Designing a helical minibinder against peptidyl-prolyl cis-trans isomerase C

The chemical problem on peptidyl-prolyl cis-trans isomerase C is that greasy and polar groups share one site. Methionine, leucine, proline and phenylalanine side chains lie among histidines, a serine and exposed backbone, much of it in loops. A binder has to cover the nonpolar surface while making up for the water it strips from polar groups.

Target sequence: MADEVHCAHILVKTQKDANHLKERVLAGEDFGALAGEFSSCPSREHGGDLGWFGRGQMVKPFENAAFKAEPGEVCVCRTQFGWHVIKVLEKR

Starting minibinder, 65 residues: ERDREVEAALILLYIQFRFQARRLGVSRREAREFWRAFERGSRDAESAFEGFERMMREMERRAAR

At the start, binder helix 1 makes most of the contacts, running from target F81 past M58 and L50 toward H46. Binder helix 3 adds contacts with target L11, P42 and F81. Each step applies one or more swaps to the running best and is compared with it. Nothing here is measured: structures and binding outcomes are all computational predictions.

1. For the variant with A to M at position 8, A to Y at position 9, R to H at position 18 and E to M at position 53, predicted affinity declines sharply. Beforehand, both binder alanines sit against target F81, binder R18 hydrogen-bonds to the backbone of target W52, and binder E53 touches target P42. The variant has no reliable bound structure. Crowding at F81 is plausible, but no single swap can be blamed.

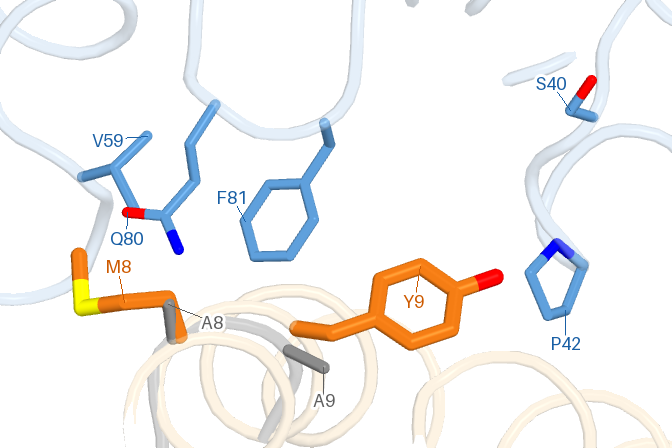
A to M at position 8 and A to Y at position 9 near target V59, Q80 and F81, with old side chains gray, new ones orange and target residues blue. The close-ups each come from a single predicted structure, whose polar contacts are dashed; the text goes by what most predictions agree on, which may be fewer bonds.

2. Where Q to L at position 16 and F to H at position 49 are made, modelled affinity drops steeply. Binder Q16 hydrogen-bonds to the backbone of target S43, which a leucine side chain cannot do, and binder F49 covers target L11 and P42, a greasy spot for histidine. Either mismatch could explain why the variant cannot be placed with confidence.

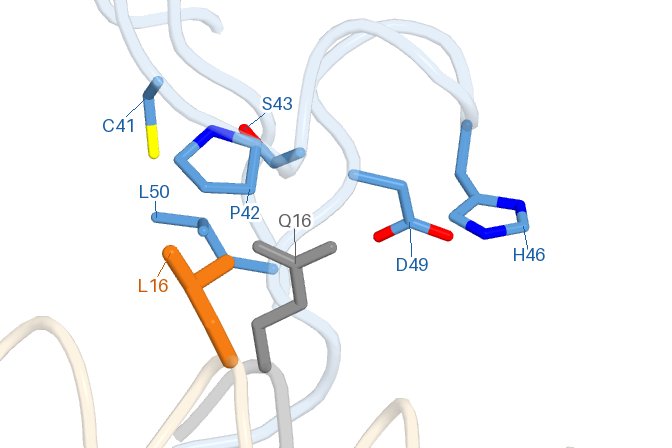
Q to L at position 16, with target P42, S43, H46 and L50.

3. Should the binder carry A to V at position 8 and L to F at position 13, its affinity is expected to fall a long way. These helix 1 residues rest on target F81 and P42, respectively. Both swaps add bulk and no dependable complex emerges, so I suspect at least one overfills its space.

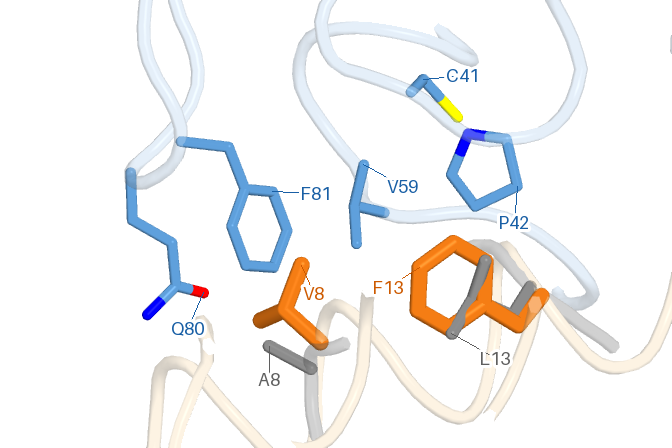
A to V at position 8 and L to F at position 13, overlaid on the earlier pose beside target P42 and F81.

4. With R to H at position 23 introduced, predicted affinity rises, and this becomes the running best. Binder R23, on helix 1, only grazes target H46, and the new histidine makes no lasting target contact. The swap removes a long, flexible cation, but the contacts do not explain the gain.

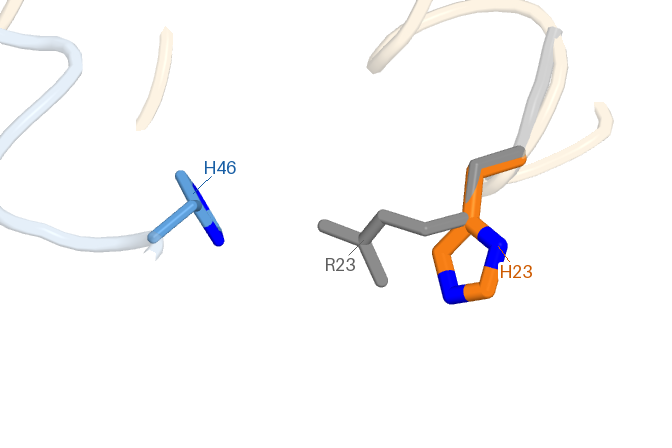
R to H at position 23, beside target H46.

5. Pairing E to K at position 5 with A to V at position 8 likely disfavors complex formation, by a large computed margin. Binder E5 just brushes target Q80 and F81, while binder A8 nestles against both. The variant's placement is uncertain. Valine at position 8 is shared with step 3, which is suggestive, though the charge reversal could also matter.

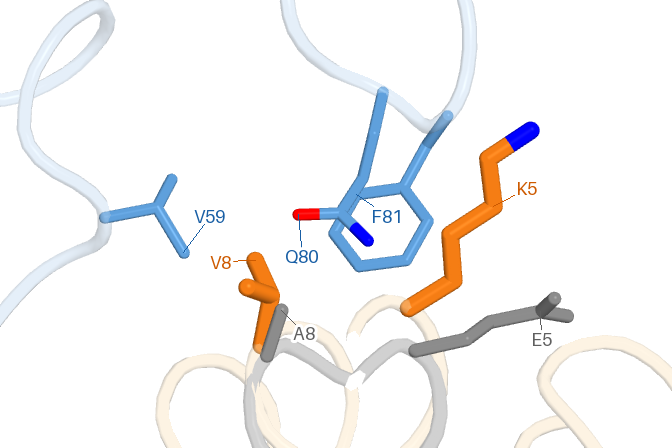
A to V at position 8 and E to K at position 5, overlaid on the earlier pose near target V59, Q80 and F81.

6. For the variant with F to V at position 19, predicted affinity declines heavily. The binder's ring lies across target D49, L50 and G51, and with valine there is no trustworthy binding mode. Lost coverage may matter in this background, or valine, which branches close to the backbone, may fit this turn of helix 1 badly.

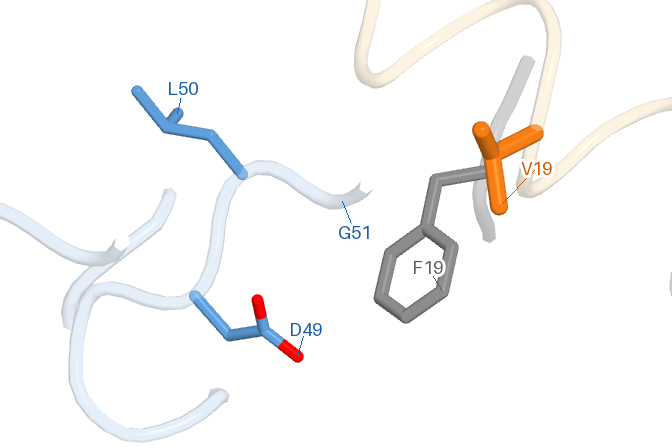
F to V at position 19, with target D49, L50 and G51.

7. Where F to I at position 52 is made, computed affinity tumbles. Binder F52 reaches from helix 3 to target P42, and the isoleucine variant finds no convincing fit. Aromatic faces pair well with proline rings, so the inference is that shape matters here as well as greasiness.

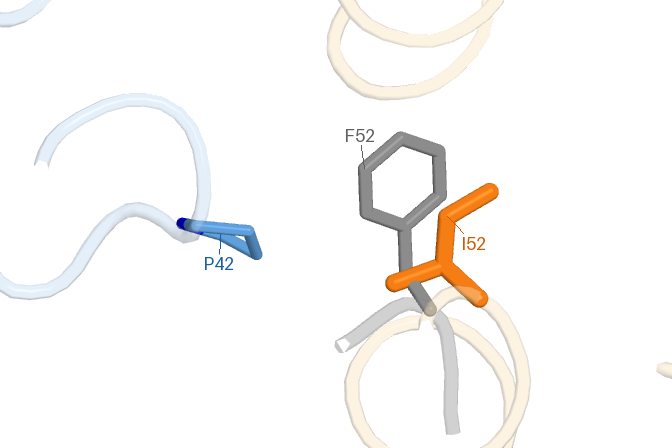
F to I at position 52, beside target P42.

8. Should the binder carry Q to S at position 16, its affinity is predicted to fall sharply. Glutamine rests against target S43 and hydrogen-bonds to its backbone, whereas the serine variant has no well-defined complex. Serine is still polar, but probably too short to span the gap.

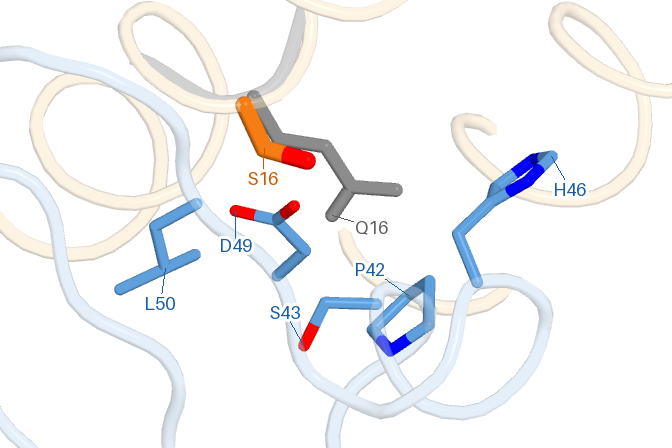
Q to S at position 16, with target P42, S43, H46 and L50.

9. With I to M at position 11 and I to V at position 15 introduced, modelled affinity rises substantially, and both swaps join the running best. Binder position 11 shifts from target M58 and V59 to Q57 and M58. Binder position 15 gives up target Q57 but keeps L50, F53 and M58. A flexible methionine one turn from a smaller valine may fit this patch better than two isoleucines, though the credit belongs to the pair.

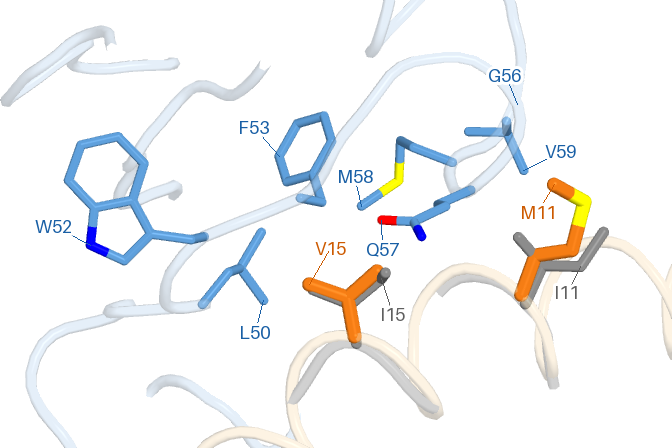
I to V at position 15 and I to M at position 11, with target L50, F53, Q57, M58 and V59.

10. Combining R to H at position 4, E to K at position 5, L to A at position 13 and Q to I at position 16 is predicted to strongly disfavor complex formation. Binder R4 and E5 only skim the target around Q80, while binder L13 covers target P42 and binder Q16 bonds to target S43. No reliable arrangement remains. The last two swaps are my suspects, since they remove packing surface and a polar group.

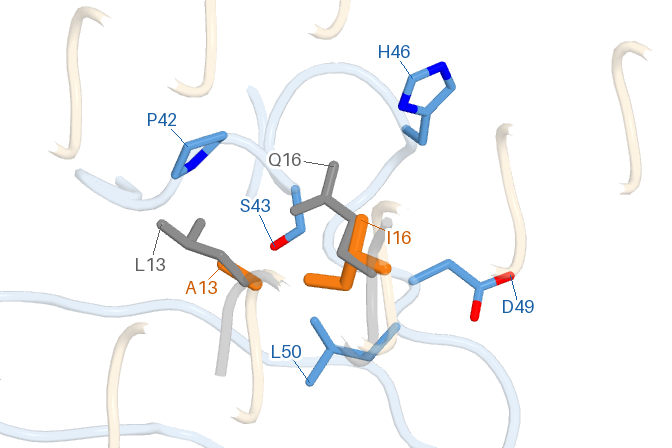
Q to I at position 16 and L to A at position 13, overlaid on the earlier pose by target P42, S43 and L50.

11. For the variant with V to A at position 6, predicted affinity holds about steady. Neither side chain keeps contact with the target from this helix 1 position, which fits a neutral result. The swap is not carried forward.

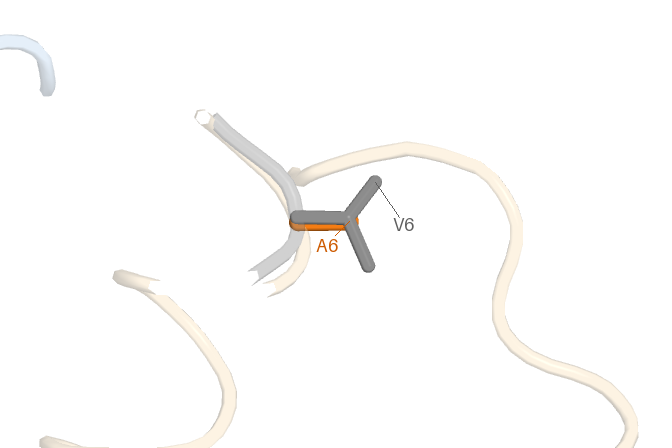
V to A at position 6, with no target residue close enough to draw.

12. Where G to A at position 41 is made, modelled affinity goes down. This helix 2 position stays off the target either way, although binder Q16 picks up a contact with target P42. The contacts do not account for the loss.

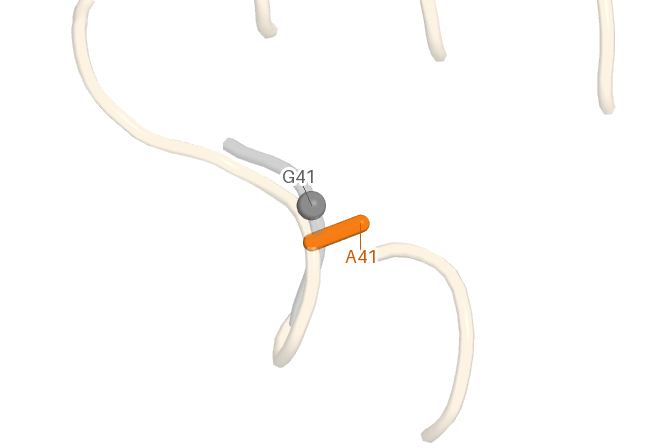
G to A at position 41, with no target residue in drawing range.

13. Should the binder carry Y to R at position 14, its affinity is expected to stay about level. Neither residue engages the target steadily, despite the location on helix 1. Binder Q16 again gains contact with target P42, without evident benefit, and the running best keeps its tyrosine.

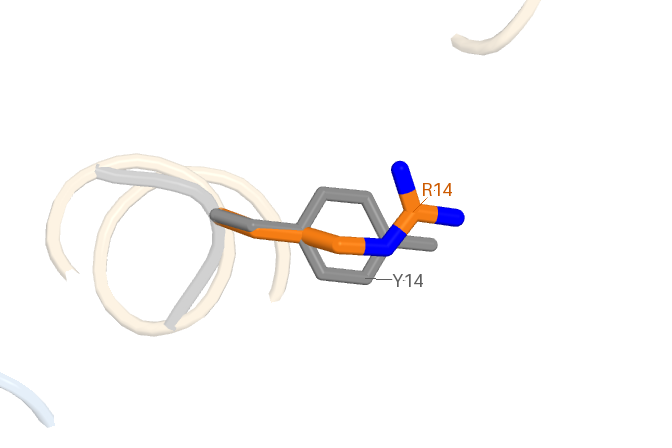
Y to R at position 14, with no target residue near enough to show.

14. With A to F at position 8 introduced, computed affinity falls steeply. The binder's alanine sits directly against target F81, and the phenylalanine variant cannot be positioned reliably. This isolates position 8 and suggests that the helix passes too close to the target to fit a ring.

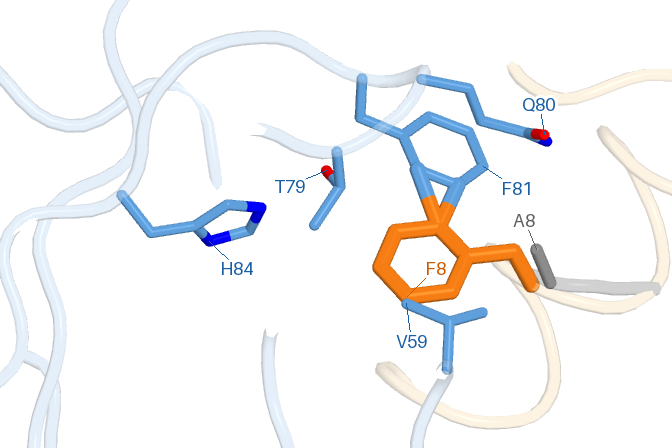
A to F at position 8, with target V59, Q80, F81 and H84.

15. A to Y at position 8 likely disfavors complex formation, and the predicted loss is large. Alanine's contact with target F81 again gives way to an uncertain complex, so adding a hydroxyl to the ring is no remedy. Lack of room would fit every replacement tried here: methionine, valine, phenylalanine and tyrosine.

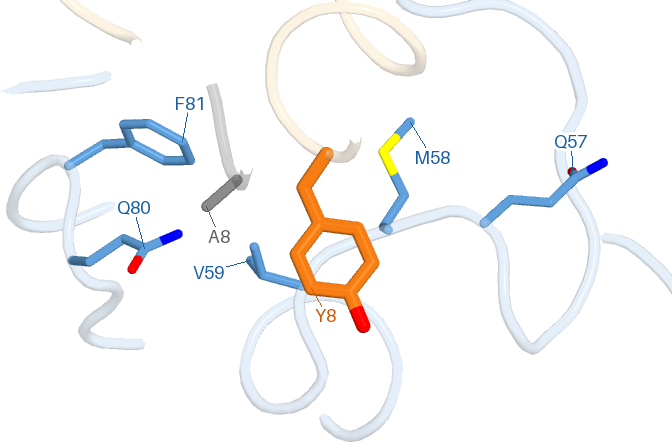
A to Y at position 8, with target M58, V59, Q80 and F81.

16. For the variant with R to M at position 4, A to V at position 45, F to W at position 49 and F to V at position 52, predicted affinity declines greatly. Binder R4 hardly reaches target Q80, but the others form helix 3's contact face: A45 on target F81, F49 on target L11 and P42, and F52 on target P42. No credible bound structure results. Losing the ring at position 52 echoes step 7, though added bulk at the other two could contribute.

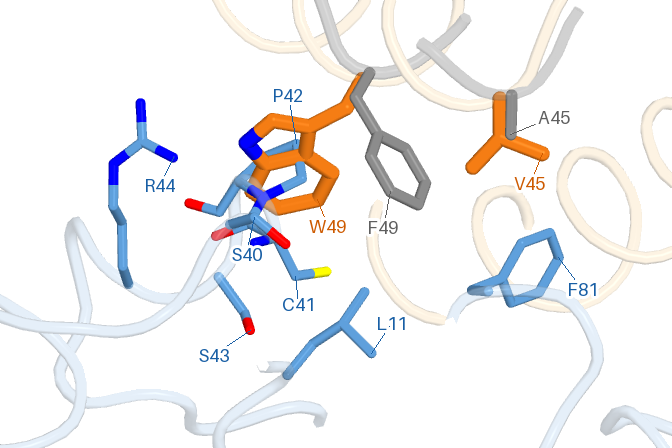
F to W at position 49 and A to V at position 45, overlaid on the earlier pose near target L11, P42 and F81.

17. Where R to G at position 18 is made, modelled affinity drops a long way. Binder R18 hydrogen-bonds to target Q57 and the backbone of target W52. Glycine holds no target contact, and a new contact between binder L12 and target L50 does not compensate. Both the lost bonds and glycine's tendency to loosen helices are plausible causes.

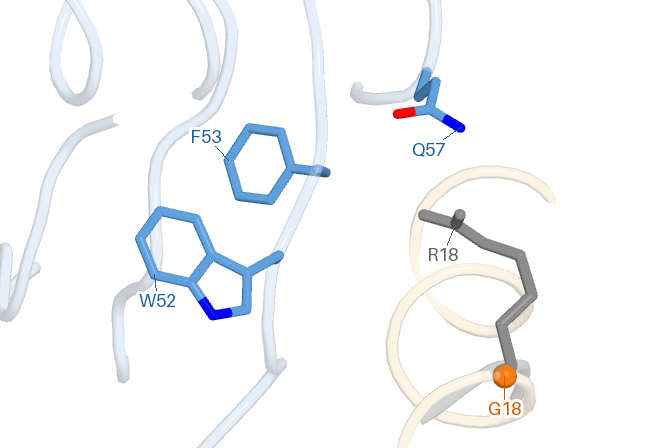
R to G at position 18, with target W52, F53 and Q57.

18. Should the binder carry A to E at position 45 and M to V at position 56, its affinity is predicted to fall markedly. Binder position 45 still touches target F81, position 56 has no steady contact either way, and binder L12 gains target L50. A carboxylate against a phenyl ring may be costly to dehydrate, and valine may weaken helix 3, but the effects cannot be separated.

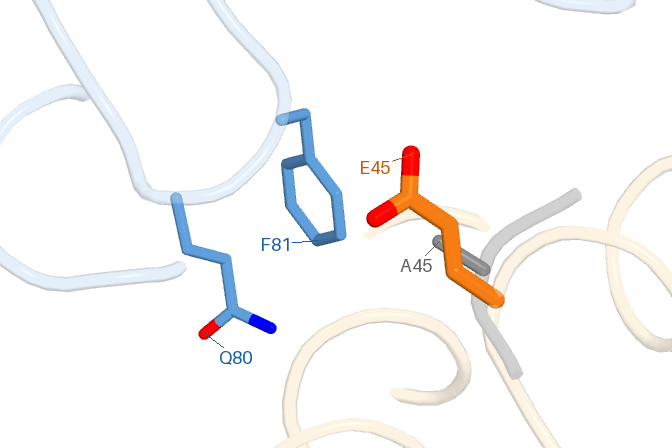
A to E at position 45, beside target Q80 and F81.

19. With Q to E at position 16, F to A at position 19, Q to I at position 20 and V to L at position 26 introduced, predicted affinity rises, and all four enter the running best. Binder E16 keeps the backbone bond to target S43, adds hydrogen bonds to target H9 and the S43 side chain, and now touches target C41 and L50. Binder A19 retains only target L50, binder I20 trades a hydrogen bond with target H46 for contact with target P42, and binder L26, in a loop, stays clear. Elsewhere, binder M11, H23 and M56 gain contacts with target V59, H46 and P42, respectively, while binder R18, A45 and F49 lose theirs with target W52, F81 and L11. Perhaps the smaller residue at position 19 lets the helix resettle around the glutamate, which would reconcile this with step 6, but no swap is isolated.

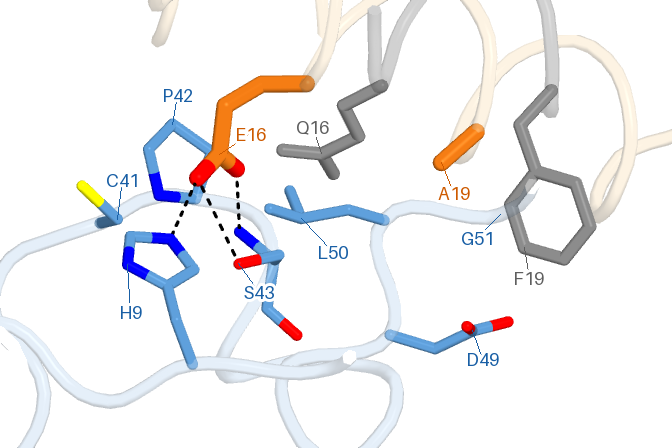
Q to E at position 16 and F to A at position 19, with target H9, C41, S43 and L50.

The best design overall combines steps 4, 9 and 19. Its modelled interface is confident, and it is predicted to bind far better than the starting design.

Final sequence: ERDREVEAALMLLYVEFRAIARHLGLSRREAREFWRAFERGSRDAESAFEGFERMMREMERRAAR

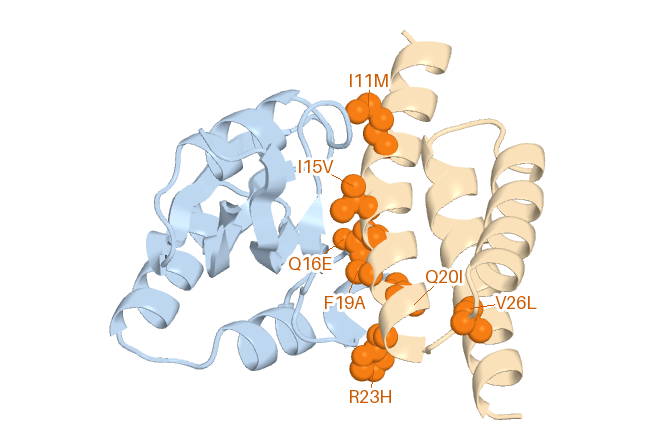
The whole final complex, with the target pale blue, the binder pale orange and side chains that differ from the start as orange spheres.

So what does this target want? The predictions favor a mostly nonpolar helix face with a polar anchor in it. Binder A8 and A9 lie against target F81, and the case for staying small is strongest at position 8. Binder M11, L12 and V15 surround target M58 with medium-sized hydrophobic side chains. Position 16 favors a polar side chain long enough to reach target S43, and in the best combination a glutamate also reaches target H9, accompanied by binder A19 on target L50 and binder H23 bonding to target H46.

Around target P42, the predictions favor a hydrophobic collar of binder L13, I20, F52 and M56, with an aromatic ring at position 52. Binder F49 ends up against target F81.

They disfavor bulk at binder position 8, a short or probably a nonpolar residue at 16, branched aliphatics at 52, glycine at 18 and, away from the interface, alanine in place of G41. Position 19 calls for care: valine alone is heavily penalized, yet alanine belongs to the best predicted design, so judge a swap there together with its neighbors.